# Fitting a minibinder to odorant-binding protein 69a

A surface that mixes charged, polar and greasy groups poses a chemical problem: a binder must cover the hydrophobic parts while offering partners to the polar groups it strips of water. This site on general odorant-binding protein 69a, from Tephritidae, was such a surface, and the binder was a helical protein of 79 residues.

Target sequence: MKSYGLYQLLFAVFMCSAITQLHAADDKAAREACIAEAKLTATDANQVRVAAVISKLIQNDSEALKCFQLCYYKQLGLIDAAGKTNAAKTLEYMSQVSGITDTSKLAAALGTCESVKGSSGCDRLYQFEKCALAKLGV

Starting binder: SEEELKEFFVKKLKKNLARLLDYYKDANPEERKELIKYSKEDIEIIFDLAKRKLKDQEFVEEVREFVDKEMAEIEALGQ

Modelled complex:
Amino acid sequence: MKSYGLYQLLFAVFMCSAITQLHAADDKAAREACIAEAKLTATDANQVRVAAVISKLIQNDSEALKCFQLCYYKQLGLIDAAGKTNAAKTLEYMSQVSGITDTSKLAAALGTCESVKGSSGCDRLYQFEKCALAKLGV
Amino acid sequence: SEEELKEFFVKKLKKNLARLLDYYKDANPEERKELIKYSKEDIEIIFDLAKRKLKDQEFVEEVREFVDKEMAEIEALGQ
Repeated sequence: MKSYGLYQLLFAVFMCSAITQLHAADDKAAREACIAEAKLTATDANQVRVAAVISKLIQNDSEALKCFQLCYYKQLGLIDAAGKTNAAKTLEYMSQVSGITDTSKLAAALGTCESVKGSSGCDRLYQFEKCALAKLGV
Repeated sequence: SEEELKEFFVKKLKKNLARLLDYYKDANPEERKELIKYSKEDIEIIFDLAKRKLKDQEFVEEVREFVDKEMAEIEALGQ
């Protein structure tokens, strides 16, 4: 064990981890709930556990992963129980994912991507997020 | 601003590593292998974004060296 370098790592991780673990614990609970709901395989579960932007990691049109993402949006409150999008929370989410704070740019990207189509509700959300992130340069 | 973007990317990378460590410490060896693989893939997505958004490419390379070191330390915990 590299005592001095590890000490610096543990100190930095501890200070950031206290704040990050609060957010990661809330996020972790949301992801675990949606892993269970979508009945993901062990491999898919580990993929979504560490992914920051789930749509960037979805490959081969996996419906299970797309439905995990929809569940995740619902867990974050971006979509309510009736399926209606919360515009303000979705804007905040896209700001955190992209690093862009200009609400006009965020709103324009989200508005442009509202018309995307998909083969299912899960797929439509996946296409929406891909569209929005592309407009934001992510 | 460029400095704000630098802070955003460092924070995003640290958050990713913290999430990885939280799962890695309690994972079995096969799960650890998968978690490392997928965390590296996600980190590459973040670096691709950083290279496109930041002007200071020396900073990006310095952060990559730091992240590689941190990842290696996490991997060593599973040895």

All structures and effects here were computed, with each ranking drawn from a predicted interface and none from an experiment. Each candidate was built on the running best, initially the starting binder, and compared with it. Residues belong to the binder unless marked as the target's.

## 1. Y23F/Y38N/K53L/E70L

Y23 lay against target K28, E32 and R49, hydrogen bonding to that glutamate, while Y38 covered target T43, N46 and Q47. K53 bonded to the backbone of target L136, and E70 had no steady partner.

This candidate ranked far worse and was dropped. It could not be placed reliably on the target, so no contacts explained the result, although losing the broad ring at 38 was one plausible cost.

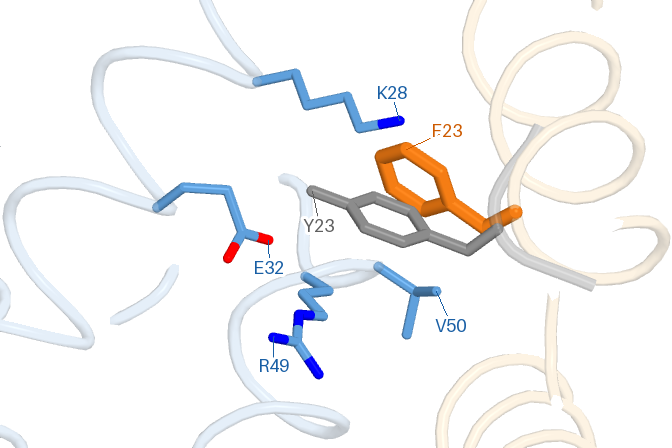
Y23F laid onto the earlier pose, with the old side chain gray, the new one orange, and target K28, E32, R49 and V50 blue. Dashes in these pictures mark polar contacts in a single prediction; a bond that most other predictions lack is treated as absent in the text.

## 2. Y23W/K53T

Tryptophan replaced the tyrosine that bonded to target E32, and threonine replaced the lysine that reached the backbone of target L136.

The predicted effect was negative, and the starting binder stayed. The binding geometry was uncertain. The indole may have been too bulky, or threonine too short.

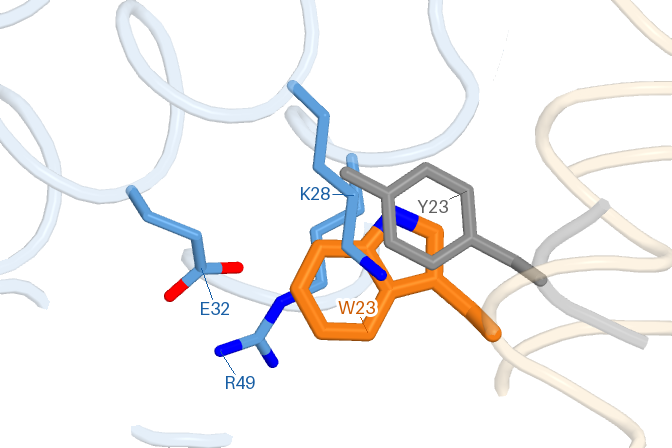
Y23W beside target K28, E32 and R49.

## 3. E31D

E31, on helix 2, only grazed target N46. Aspartate kept its charge with one methylene fewer.

The substitution was predicted to stabilize the complex greatly, and it entered the running best. D31 rested against target N46 and hydrogen bonded to it, and E34 gained packing on the same asparagine. The shorter side chain probably held its carboxylate at a better distance from the amide, with less flexibility to lose on binding.

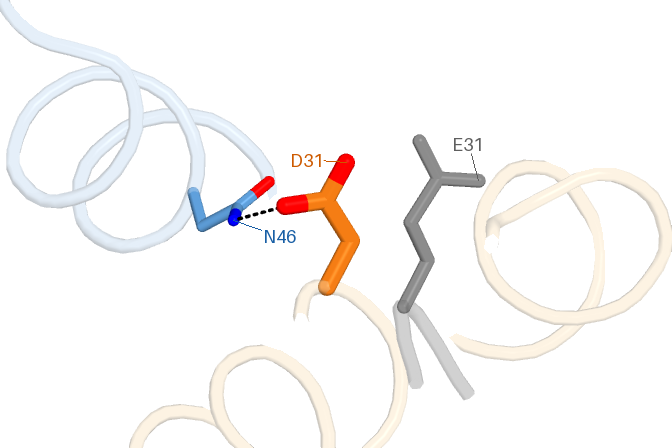
E31D beside target N46.

## 4. Y23L/F66P

On helix 1, Y23 spanned target K28, E32 and R49. F66, on helix 3, made no lasting contact.

The ranking hardly moved, and neither substitution was kept. L23 leaned on target R49 and V50 without the tyrosine's hydrogen bond. D42 and I45 gained packing on target L57, while E34 lost packing on target N46 and S39 on target V50. These gains and losses may have cancelled.

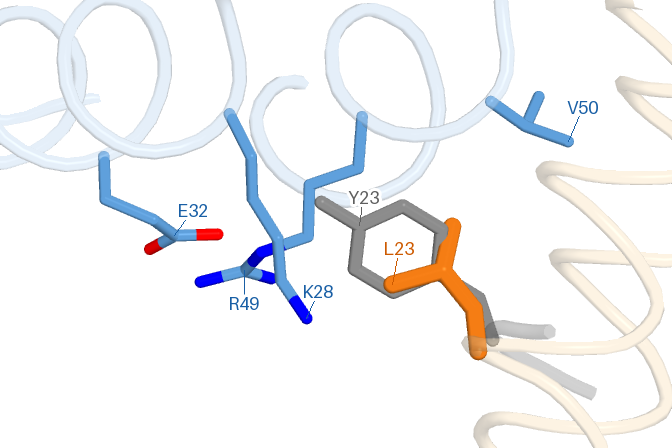
Y23L among target K28, E32, R49 and V50.

## 5. N16L

N16, on helix 1, hydrogen bonded to the backbone of target V50. Leucine offered a similar size without the amide.

The predicted effect was neutral, leaving the running best unchanged. L16 merely brushed target V50, and S39 lost its contact there. The hydrogen bond apparently contributed little overall, perhaps because it only replaced one made with water.

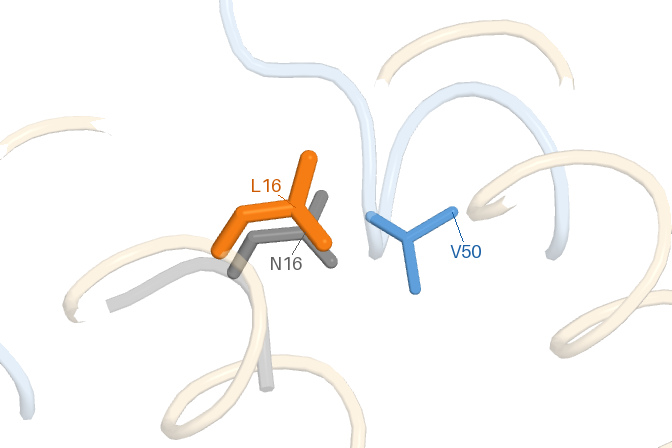
N16L next to target V50.

## 6. F8T/E34N/L49N/E62Y

F8 lay across target Q96, S98 and G99, and E34 bonded to target T43 and N46. L49 touched target V138, while E62 skimmed target S3.

Together these substitutions were predicted to destabilize the complex and were set aside. In a shifted pose, T8 and N34 kept only faint contacts and N49 had no steady one, although Y62 met target Y7 and bonded to its backbone. That gain probably could not repay the lost packing and hydrogen bonds.

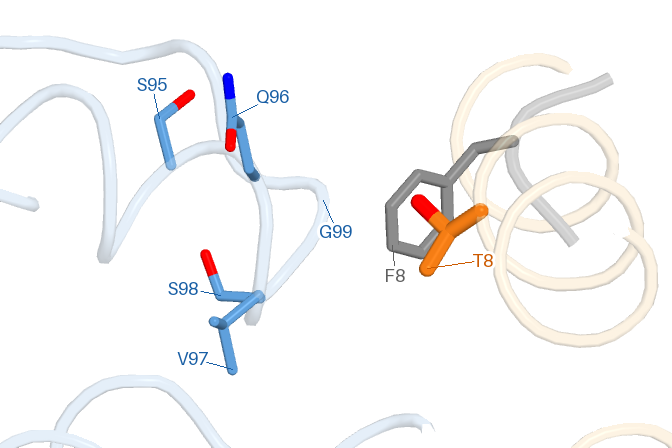
F8T against target S95, Q96, V97, S98 and G99.

## 7. K11I/R19M/D22E/V63A

R19 formed a salt bridge with target D27 and lay along target R31, R49 and V50, despite the like charge of target R31. D22 paired with target K28. K11 and V63 lacked regular partners.

The candidate ranked worse and was not kept. M19 touched target A24, D27 and R31, and E22 touched target A25 and K28, but both salt bridges were gone. I11 and A63 made only glancing contacts. A new bridge from K15 to target D27 seemingly did not offset these losses and others along helix 2.

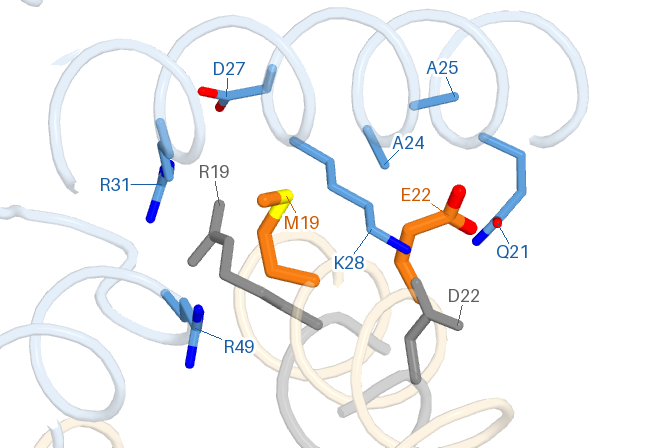
R19M and D22E near target A24, A25, D27, K28 and R31.

## 8. R19Q/Y38F

Glutamine removed the charge with which R19 paired with target D27. Phenylalanine removed the hydroxyl from Y38, which sat over target T43, N46 and Q47.

The predicted effect was strongly negative, so the running best stood. No dependable binding geometry emerged. The charge, the hydroxyl or both may have mattered, since even a conservative substitution can remove a useful polar group.

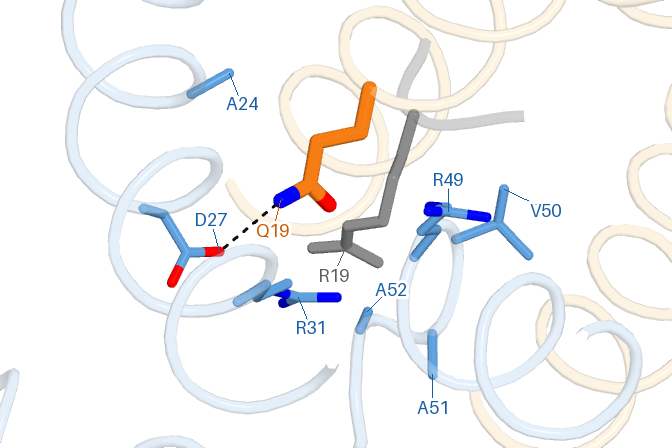
R19Q with target D27, R31, R49 and V50.

## 9. K14I/D31H/L35V/Y38T

K14 rested on target F14. D31, L35 and Y38, on successive turns of helix 2, all converged on target N46.

This set was predicted to destabilize the complex severely and was discarded. The binder's placement was unresolved. Changing three neighbours on one helical face likely spoiled the fit around target N46, but no single substitution could be blamed.

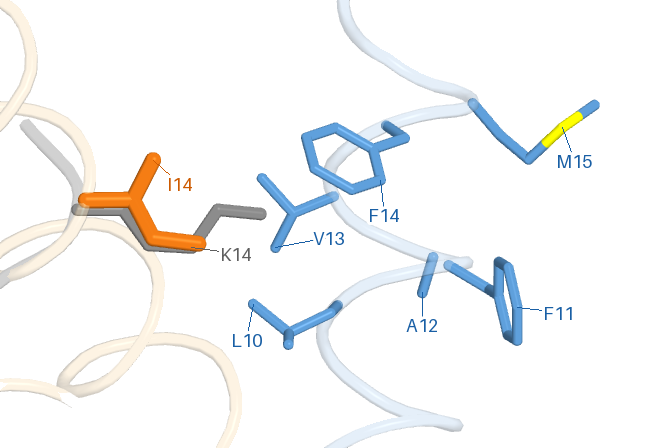
K14I beside the target stretch from L10 to M15.

## 10. E7G/Y23F/L49D/F66S

Y23 hydrogen bonded to target E32, and L49 sat against target V138. Neither E7 nor F66 touched the target consistently.

The candidate ranked better and became the running best with all four substitutions. The binder shifted, and F23 lay against target K28, R31, E32 and R49, while G7, D49 and S66 had no steady partners. D26 gained a salt bridge to target K28 and L35 reached target R49, but R19 and D22 lost their bridges. These mixed changes did not clearly explain the improvement.

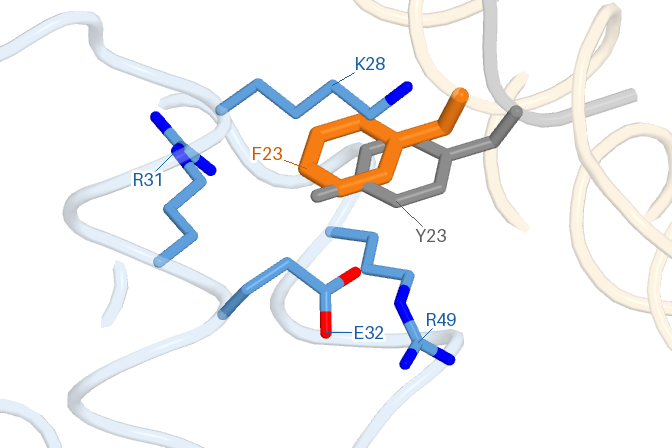
Y23F among target K28, R31, E32 and R49.

## 11. F23Y/K53R

F23, lying against target K28, R31, E32 and R49, regained its hydroxyl. K53, on helix 2, now only skirted target G137.

The predicted effect was positive, and both substitutions were carried forward. As the pose moved again, Y23 bonded to target E32 and R53 to the backbone of target S98. R19 and D22 recovered their salt bridges, while D26 lost its own. Either new hydrogen bond could have helped, although candidates 4 and 10 suggested that the hydroxyl was not essential.

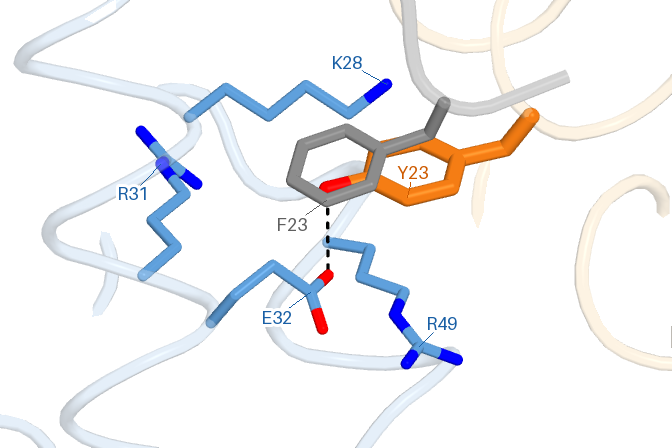
F23Y with target K28, R31, E32 and R49.

## 12. D31Y/D42I

D31 hydrogen bonded to target N46. D42 nestled against target A51 and L57 and bonded to the backbone of target A52.

The pair ranked far worse and was rejected. In an altered pose, Y31 scarcely reached target N46, and E34 let go of target T43. I42 contacted target V50, A51 and L57, but its side chain could not hydrogen bond. Hydrophobic bulk appeared to be a poor exchange for well-placed carboxylates.

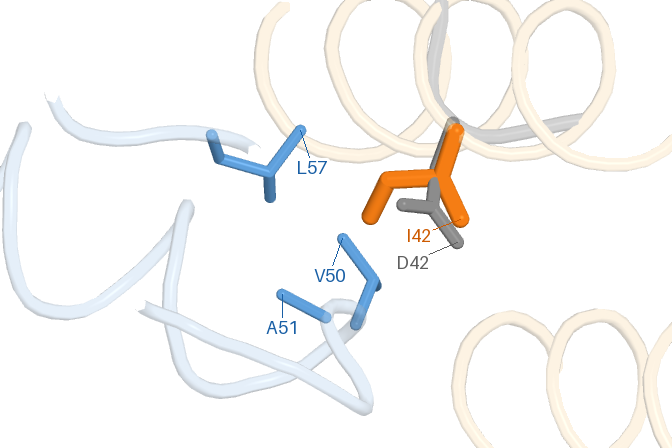
D42I with target V50, A51 and L57, the old binder laid onto the new pose.

## 13. E34D/S39N

On helix 2, E34 hydrogen bonded to target T43 and N46, and S39 touched target V50.

Predicted stability was about the same, and the running best was retained. D34 preserved the bonds to both partners, and N39 still met target V50. Unlike position 31, position 34 seemed to accept a carboxylate of either length.

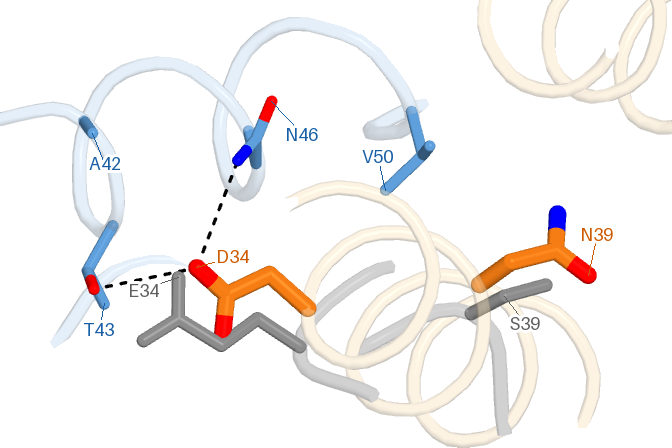
E34D and S39N near target A42, T43, N46 and V50.

## 14. K15G/R19A/E34V/I45M

R19 paired with target D27, E34 bonded to target T43 and N46, and I45 lay against target K56 and L57. K15 had no persistent contact.

A large destabilization was predicted, and nothing was carried forward. A19 lacked the salt bridge, V34 kept its neighbours without hydrogen bonding, and M45 kept isoleucine's partners. The lost polar interactions were the likeliest cause, though glycine may also have loosened helix 1.

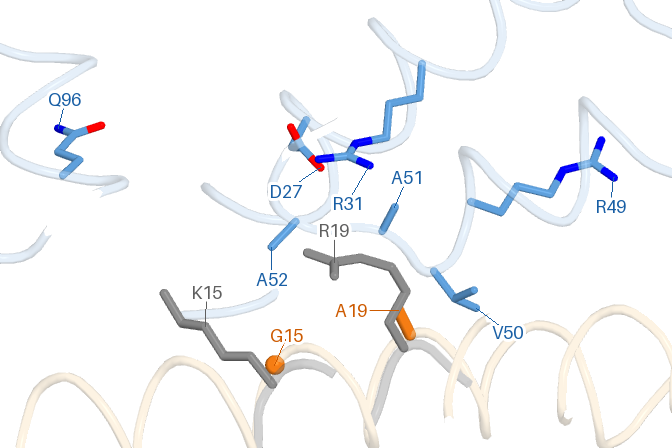
R19A and K15G with target D27, R31, R49, V50 and Q96.

## 15. D22Q/D31P/I46K/D49T

D22 formed a salt bridge with target K28, and D31 bonded to target N46. I46 lightly touched target A52, as D49 did target G137 and V138.

This candidate ranked far worse than the running best, which remained in place. The binder moved, with Q22 touching target K28 without a charge pair and P31 only grazing target N46. K46 and T49 found no steady partners. Removing the acids at 22 and 31 probably contributed, and proline may have disturbed helix 2.

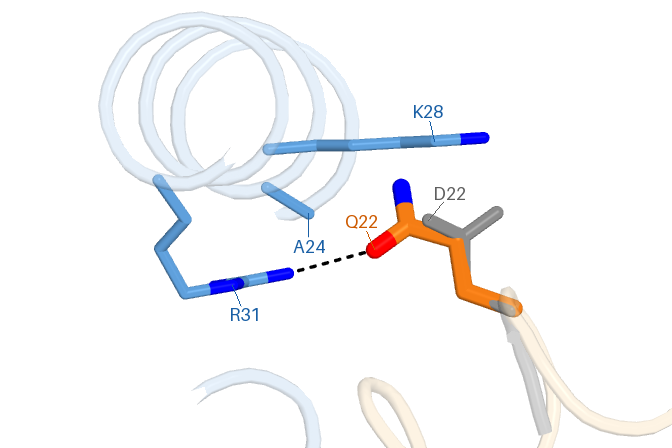
D22Q with target A24, K28 and R31, the old binder laid onto the new pose.

## 16. E34L/L35E/Y38F/R53D

E34, L35 and Y38 together covered target T43, N46 and Q47, while R53 bonded to the backbone of target S98.

The predicted effect was large and negative, and the candidate was dropped. Without a trustworthy pose, only general chemistry suggested reasons: leucine and phenylalanine lack side-chain hydrogen bonding groups, and aspartate cannot replace arginine as a donor.

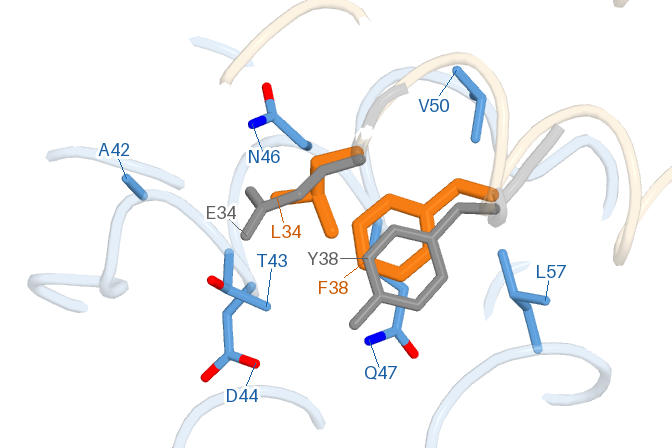
Y38F and E34L laid onto the earlier pose, near target T43, N46 and Q47.

## What the target asked of a binder

The overall best was candidate 11, which carried E7G/E31D/L49D/K53R/F66S relative to the starting binder and ranked far better than it.

Final binder: SEEELKGFFVKKLKKNLARLLDYYKDANPEDRKELIKYSKEDIEIIFDDAKRRLKDQEFVEEVRESVDKEMAEIEALGQ

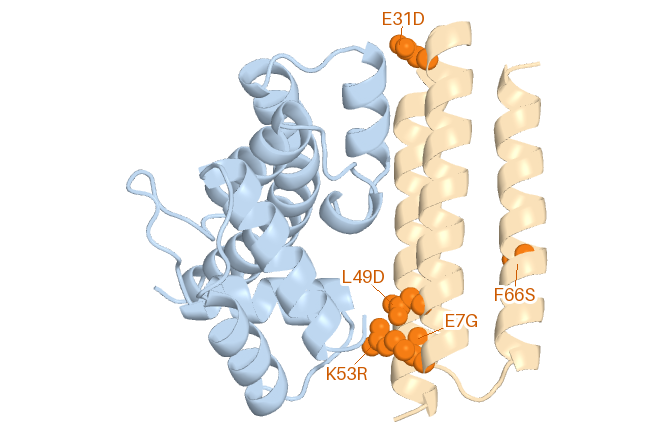
The whole final complex, with the target pale blue, the binder pale orange and side chains differing from the start as orange spheres.

On helix 2, the predictions favored a short acid at 31 facing target N46, the only gain traced to a single substitution. Beside it, they favored either acid at 34 for target T43 and N46, with leucine at 35 and tyrosine at 38 providing packing. Farther along, the favored design used aspartate at 42 and arginine at 53 to bond to the target backbone, and a hydrophobic residue at 45 against target K56 and L57.

On helix 1, they favored complementary charges, with R19 facing target D27 and D22 facing target K28, plus an aromatic ring at 8 near target S98. Tyrosine suited position 23, although phenylalanine and leucine were tolerated in some combinations. Positions 16 and 39 also tolerated the substitutions tried.

The predictions argued against stripping the charge from 19, trading the acids at 31, 34 or 42 for uncharged side chains, and replacing Y38, whose every substitution coincided with an unresolved pose. These warnings came from combined substitutions, so each position's share remained uncertain.